# Nanobody design against a Terrabacteria endonuclease

The target was an endonuclease from the Terrabacteria group, or possibly one domain of it.

Target sequence: MATVYLLHFARPISDAHTTQHYLGSTADLEKRLHQHQTGQSQARLPTVAHDLGIEMILARTWRGGHDLERRLKNRHEGKRLCPICNPRALARAGAQEK

Starting nanobody, numbered sequentially along the chain: QVQLVESGGGSVQAGGSLRLSCAASGNTDSILAMGWFRQAPGKEREGVAALATVSGRAYYADSVKGRFTVSLDNAKNTVYLQMNSLKPEDTALYYCAAGGVARLTSWYKSRYYDYWGQGTQVTVSA

Backbone model:
């Protein structure tokens, strides 16, 4: 079963953007997080964060695969999903997944 | 709303082993990190080991690598710390901690953990 996960970057990737999140999905979360942490994931935003020394924080997970990842990306900004940026995010998690 | 209860502390001679347990109860679905901290008299609390609960990825302080192993039993919401080759300098009050997010590098900083146990004493005699 795949896992959808949200990374929160401890600070913005650049001075020109407020982007601080990355949504992904994987069948092996431990391996995928290691790839992000070592700059070996080939995903642009986590690779930039790694290269700049910006800490990546696993802020949220969902049980689901690529279809769930796509729906979350299409309907939400990452900051709305993130419990660090939006304290109400987890209070509505069950309602969103129904 | 999470309660943490540690057990397994005690006295042991140098070179010995102990296994600490930390049972989590309450709203445990929100926990993404669990870990162990320790505090010796007159010293600051320091991170010993931590684990990202969904991925199983473990982190260790350099002073305990190769001697201590952290693990999780998801069915019991219990994290363990297996401590081998114990030294007198491992003597401390050991705390279980849990957090709602998992930091990938700053896992050792106590301020990022929301819930704490009351601690269990480990004493290692020469």
């Amino acid at each position: 079963m795949a896992t959808v996960y949200l990374l929160h970057f401890a600070r913005p990737i650049s001075d020109a953007h407020t982007t601080q999140h990355y949504l992904g999905s994987t069948a092996d979360l431990e391996k995928r997080l290691h790839q992000h942490q070592t700059g070996q994931s080939q995903a642009r935003l986590p690779t930039v964060a790694h290269d700049l020394g910006i800490e990546m924080i696993l802020a949220r997970t969902w049980r689901g695969g690529h279809d769930l990842e796509r729906r979350l990306k299409n309907r939400h900004e990452g900051k709305r999903l993130c419990p660090i940026c939006n304290p109400r995010a987890l209070a509505r998690a069950g309602a969103q997944e129904k | 709303q999470v309660q943490l209860v540690e057990s397994g502390g005690g006295s042991v001679q140098a070179g010995g082993s102990l296994r600490l347990s930390c049972a989590a109860s309450g709203n445990t679905d929100s926990i993404l990190a669990m870990g162990w901290f320790r505090q010796a008299p007159g010293k600051e609390r320091e991170g010993v080991a931590a684990l990202a609960t969904v991925s199983g990825r473990a982190y260790y302080a350099d002073s305990v690598k190769g001697r201590f192993t952290v693990s999780l039993d998801n069915a019991k919401n219990t994290v363990y710390l297996q401590m081998n080759s114990l030294k007198p300098e491992d003597t401390a009050l050991y705390y279980c901690a849990a957090g709602g997010v998992a930091r990938l590098t700053s896992w050792y900083k106590s301020r990022y953990y929301d819930y704490w146990g009351q601690g269990t004493q480990v004493t290692v005699s020469a």

All structures and binding effects here were predicted rather than measured, so experiments might show otherwise.

## Binder position 32 in CDR1

The first candidate carried L32A, which trimmed a CDR1 leucine to a methyl group. Leu32 had no assignable partners, because the parent sequence, here the starting nanobody, could not be placed reliably on the target. With this change, the complex was predicted to form less readily. The candidate had no dependable placement either, so contacts could not explain the loss.

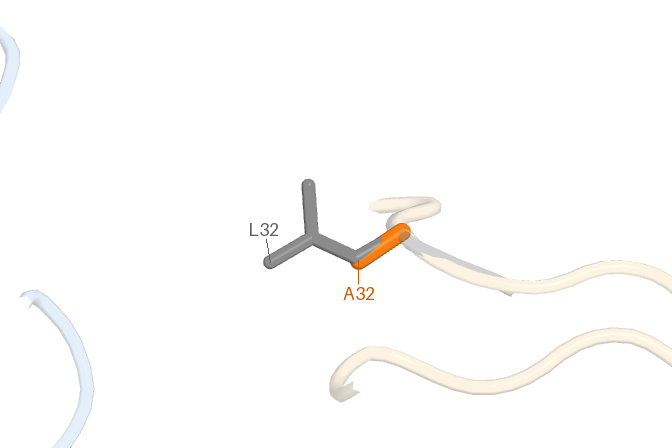
L32A, with the old binder laid onto the new pose, the old side chain gray and the new one orange; target residues, otherwise blue, are too distant to be drawn. These views use one predicted model apiece and draw its polar contacts as dashes; some don't hold up in repeat predictions, and the text doesn't count them.

L32F put an aromatic ring in place of the same leucine. Versus the parent sequence, this candidate was predicted to be the weaker binder. Its position on the target was also uncertain, and Leu32 stayed.

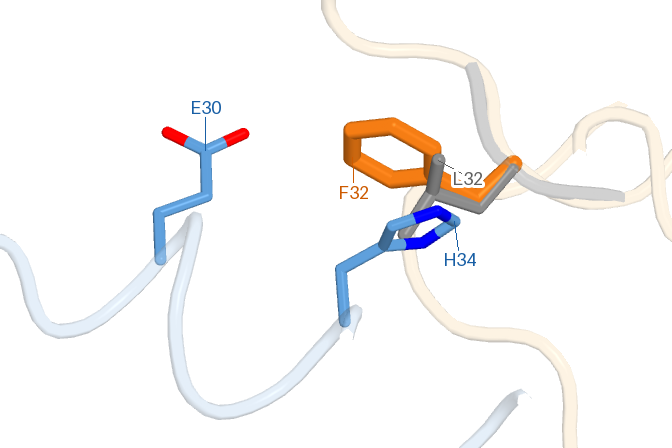
L32F, with the old binder laid onto the new pose and target Glu30 and His34 drawn.

L32Y was paired with A102V, which added a branched side chain in CDR3. Neither old residue had known partners. Against the target, the pair made for a worse binder in the prediction. No trustworthy contacts emerged, and the cost could not be divided between the changes.

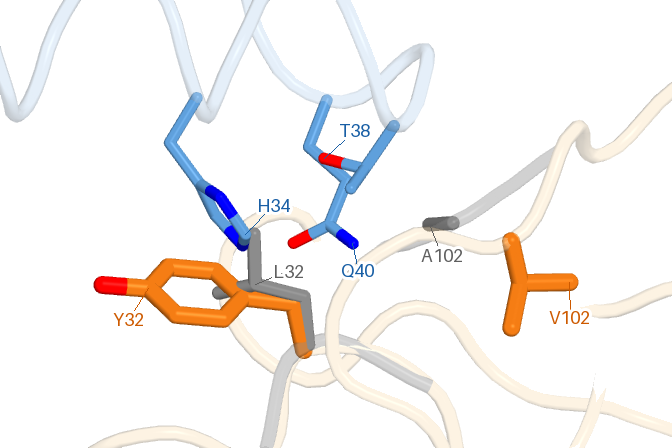
L32Y and A102V, with the old binder laid onto the new pose and target His34, Thr38 and Gln40 drawn.

## The binder's CDR2 and CDR3 loops

A102W and R103I made CDR3 bulkier and more hydrophobic, replacing an alanine and an arginine whose contacts were undefined. Compared with the parent sequence, they produced looser computed binding. The added nonpolar surface did not give the nanobody a settled position.

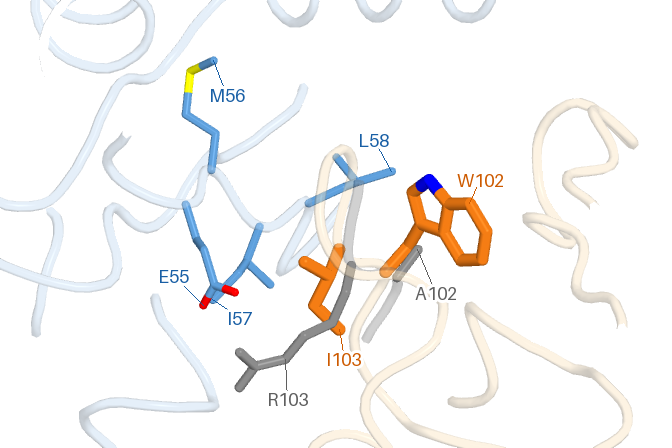
R103I and A102W with target Glu55, Met56, Ile57 and Leu58.

S55N lengthened a polar CDR2 side chain, while R103K exchanged one positive residue for another in CDR3. The old residues again had no established partners. With these changes, the modelled complex seemed more loosely bound. Its geometry was too uncertain to suggest why.

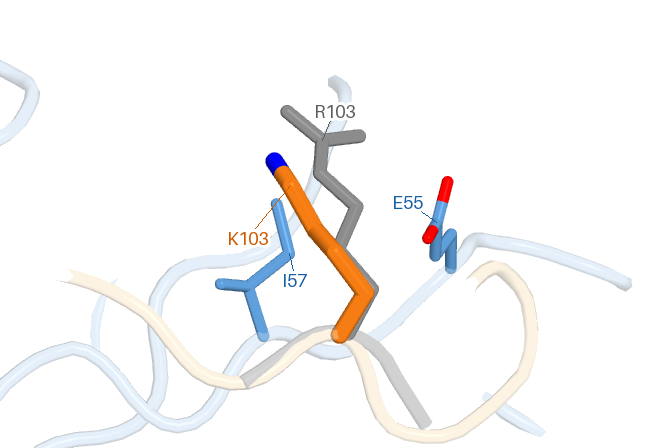
R103K with target Glu55 and Ile57.

R57T swapped a long, charged CDR2 side chain, with contacts still unknown, for a short neutral one. The complex was expected to form less readily. There was no reliable arrangement to interpret, and the starting nanobody remained the parent sequence.

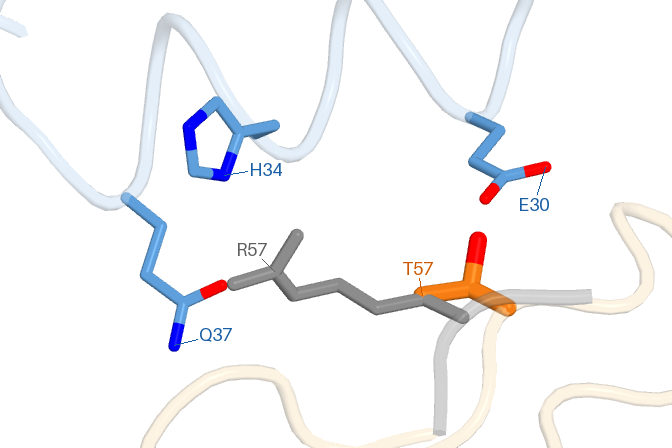
R57T with target Glu30, His34 and Gln37.

S55A removed a hydroxyl in CDR2, and T105S removed a methyl group in CDR3. Neither old residue had a defined place against the target. This candidate was predicted to be by far the stronger binder, and it became the parent sequence.

The nanobody now had a credible position. Binder Ala55 lay against Leu29 in a target helix, while binder Ser105 rested on target Glu55 and hydrogen-bonded to it through the backbone. Alanine plausibly suited the nonpolar leucine better than serine had, and losing threonine's branch may have eased the fit beside Glu55. Neither change was made alone, so neither could take the credit.

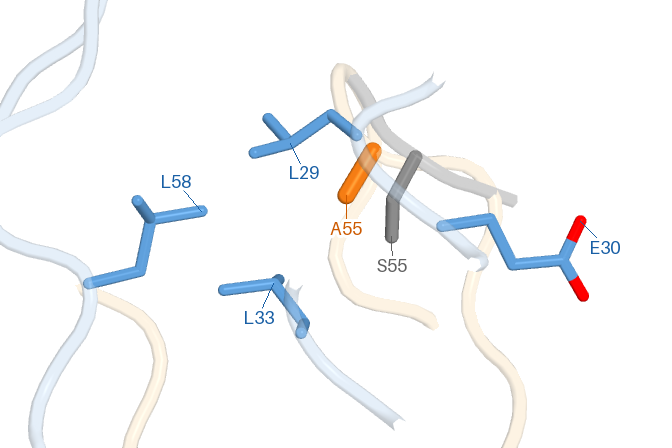
S55A with target Leu29, Glu30, Leu33 and Leu58.

## CDR3 along target Glu55 and the adjoining strand

A102F enlarged a binder residue whose main chain was hydrogen-bonded to that of target Leu58. The change made for a better predicted binder and was carried forward.

Phe102 kept that bond, but its ring gained no steady partner. Instead, CDR1 reached the target's C-terminal tail: binder Asp29 touched Ala95 and paired backbones with Gln96, and binder Ile31 made a backbone hydrogen bond to Lys98. Binder Val54 left target Thr61, while binder Arg57 and Leu104 lost hydrogen bonds to target Gln37 and Glu55, respectively. The ring may have acted indirectly by shifting the loops, since its own contacts did not explain the gain.

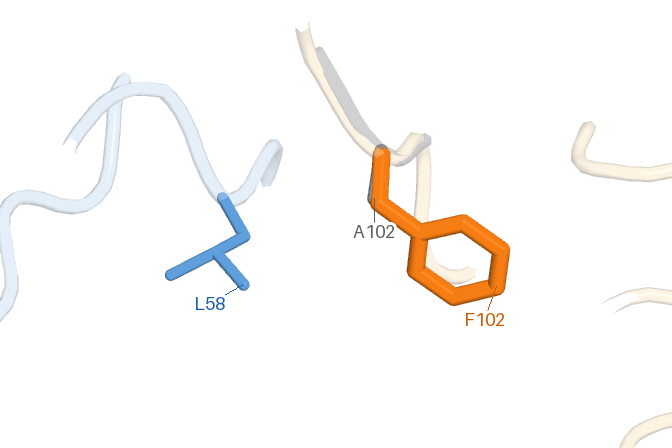
A102F with target Leu58.

R103T and L104M altered neighbouring CDR3 residues. Binder Arg103 had lain against target Glu55 and Ile57, forming a salt bridge with the glutamate. Binder Leu104 had touched target Met56, paired backbones with it, and made a backbone hydrogen bond to target Gln37. Compared with the parent sequence, the changes produced much looser predicted binding.

Thr103 offered only a hydrogen bond to Glu55, and Met104 left Met56 to lie against target Leu33 and Gln37. CDR1 also lost much of its hold on the tail. New hydrogen bonds from binder Arg57 to target Glu30 and binder Tyr112 to target Glu55 did not compensate. Loss of CDR3's alignment with the strand was a likely cause.

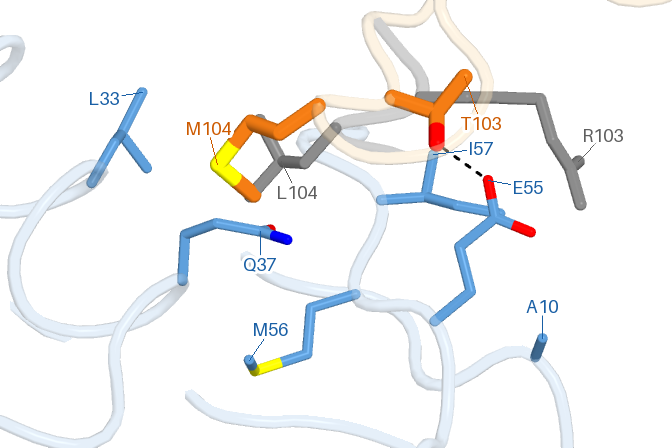
L104M and R103T with target Ala10, Leu33, Gln37, Glu55, Met56 and Ile57.

F102L and R103N replaced the phenylalanine that paired backbones with target Leu58 and the arginine that spanned target Glu55 and Ile57. The modelled complex seemed far more loosely bound, and the pair was dropped. Leu102 preserved the backbone bond, and Asn103 still touched both partners, but a neutral side chain's hydrogen bond replaced the salt bridge. Binder Asp29 and Ile31 also lost contacts with the tail. Reduced bulk at either position might have mattered, as might the missing charge.

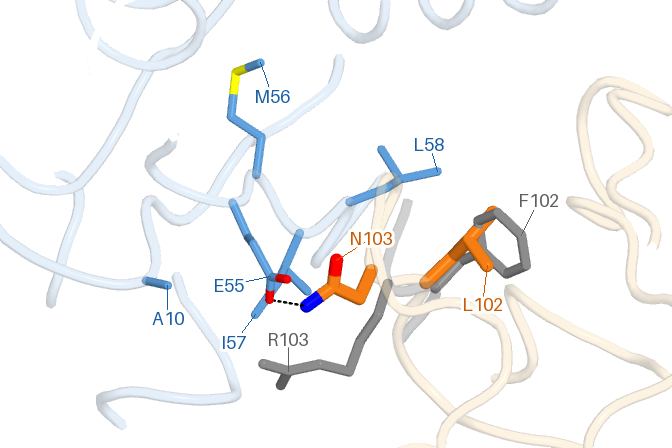
R103N and F102L with target Ala10, Glu55, Met56, Ile57 and Leu58.

The next candidate combined T28W, A58T, R103Y and Y112H. Binder Thr28 had made a backbone hydrogen bond to target Lys98, and Arg103 had engaged target Glu55 and Ile57. Binder Ala58 and Tyr112 had no lasting target contacts. The complex was predicted to form more readily, and all four changes entered the parent sequence.

Tyr103 covered Glu55 and Ile57 without a salt bridge, while Trp28, Thr58 and His112 had no consistent partners. Binder Leu104 gained contact with target Ile57 and Leu58, binder Val54 moved from target Leu29 to Thr61, and binder Asp29 released the tail. Position 103 evidently did not need a charge in this setting. A large side chain may have mattered more, which would fit the threonine and asparagine results, although tyrosine's contribution was not isolated.

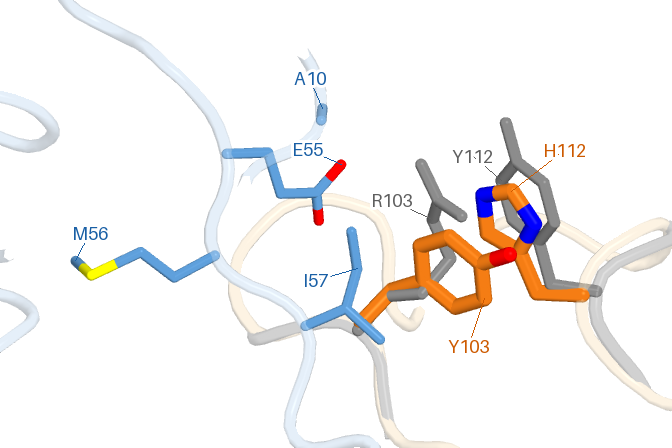
R103Y and Y112H with target Ala10, Glu55, Met56 and Ile57.

F102V and L104Q came next. Binder Phe102 had paired backbones with target Leu58. Binder Leu104 had nestled among target Gln37, Met56, Ile57 and Leu58, with backbone hydrogen bonds to Gln37, Glu55 and Met56. Versus the parent sequence, the candidate was predicted to be much the weaker binder. It could no longer be placed reliably. A polar amide may have been costly in leucine's largely hydrophobic site, and valine may also have altered the loop's shape.

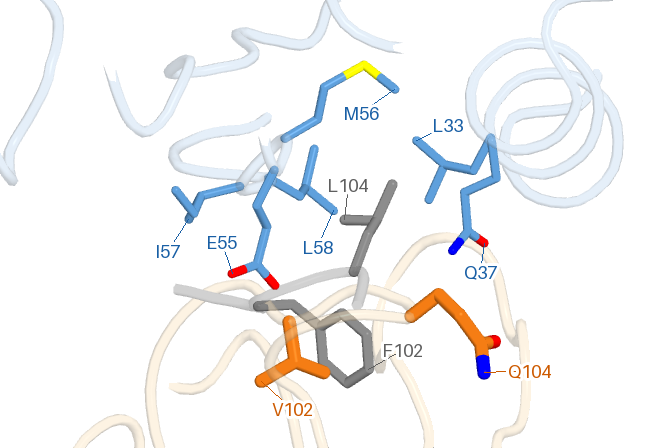
L104Q and F102V, with the variant laid onto the earlier design's pose and target Leu33, Gln37, Glu55, Met56, Ile57 and Leu58 drawn.

V54I was combined with A55S, Y103R and S105T, which restored three starting residues. Binder Val54 had touched target Thr61, and Ala55 had met target Leu29. Binder Tyr103 had covered target Glu55 and Ile57, with Ser105 also engaging Glu55. The set made for a far worse predicted binder, again without a dependable position. Arg103 had been compatible with a defined complex before, so suspicion fell more on undoing S55A and T105S, although Ile54 could not be excluded.

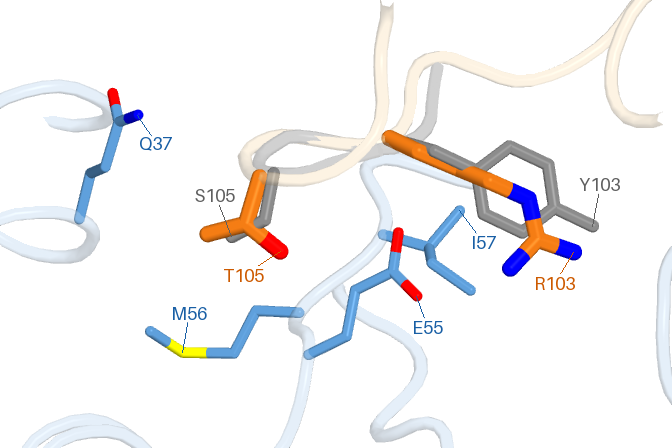
Y103R and S105T with target Gln37, Glu55, Met56 and Ile57.

S105A removed the hydroxyl from the binder serine that rested on target Glu55 and made a backbone hydrogen bond to it. The change produced roughly equivalent computed binding, and the parent sequence was retained. Ala105 kept the same interactions, suggesting that the hydroxyl was dispensable and a small side chain sufficed.

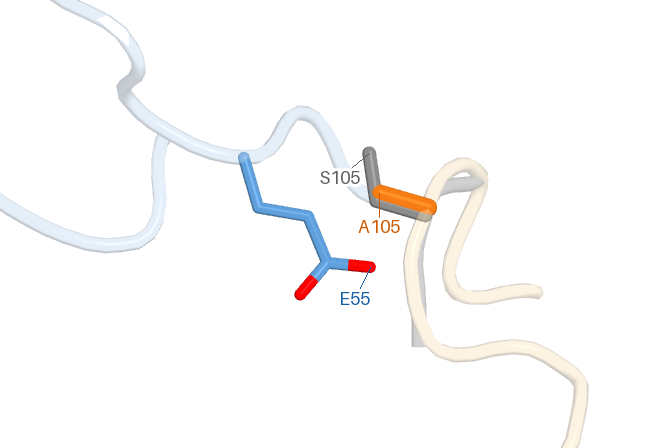
S105A with target Glu55.

## CDR1 at the target strand and CDR2 at the helix

L32M and R57Q changed two separate patches. Binder Leu32 had lain along target Leu58, Ala59 and Arg60. Binder Arg57 had leaned on target Glu30 and His34 and hydrogen-bonded to His34 and Gln37. With both changes, the modelled complex seemed more loosely bound. Met32 lost Ala59, while Gln57 kept Glu30 and Gln37 but lost His34. The shorter, neutral glutamine may have spanned the helix less well and offered less attraction to the acidic Glu30.

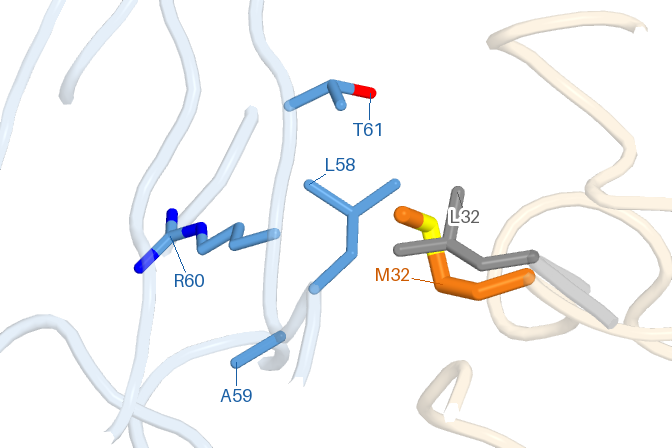
L32M with target Leu58, Ala59, Arg60 and Thr61.

L32M was then made alone, replacing the leucine beside target Leu58, Ala59 and Arg60. The complex was predicted to form about as readily, and Leu32 was kept. Met32 again touched only Leu58 and Arg60. Elsewhere, binder Val54 gained target Leu29, and binder Ser105 stopped resting on target Glu55. Since methionine was tolerated, R57Q was the likelier source of the previous candidate's loss.

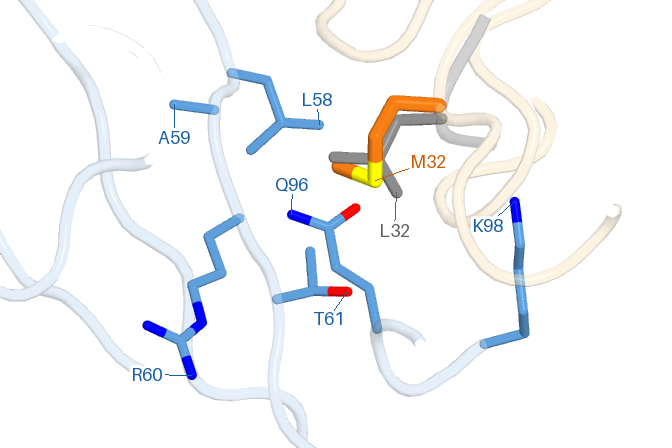
L32M with target Leu58, Ala59, Arg60, Thr61, Gln96 and Lys98.

## The whole interface

The best design carried T28W, S55A, A58T, A102F, R103Y, T105S and Y112H. It was predicted to bind far better than the starting nanobody, with a confidently modelled interface.

Final sequence: QVQLVESGGGSVQAGGSLRLSCAASGNWDSILAMGWFRQAPGKEREGVAALATVAGRTYYADSVKGRFTVSLDNAKNTVYLQMNSLKPEDTALYYCAAGGVFYLSSWYKSRHYDYWGQGTQVTVSA

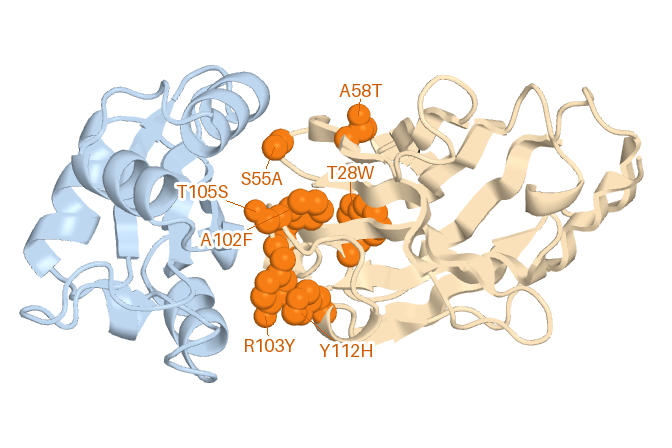
The final complex, with the target pale blue, the binder pale orange and side chains that differ from the start shown as orange spheres.

The predictions favored a CDR3 lying along the target strand, with binder positions 102 and 104 pairing backbones with target Leu58 and Met56. Binder Val101 added nonpolar contact with target Ile57, Ala59 and Ile84, and binder Ser106 hydrogen-bonded to target Glu55. The preferred side chains were phenylalanine at 102, a large residue such as tyrosine at 103, leucine at 104, and serine or alanine at 105.

At the target helix, the favored design placed a small nonpolar Ala55 against Leu29, a long Arg57 across Glu30, His34 and Gln37, and a hydrogen-bonding Tyr59 beside Gln37. Further along the target strand, binder Val54 met Thr61, and either leucine or methionine served at binder position 32.

The predictions disfavored shortening binder Arg57. They also went strongly against candidates with small polar residues at 103, methionine or glutamine at 104, or Ser55 together with Thr105, although these warnings all came from combined changes.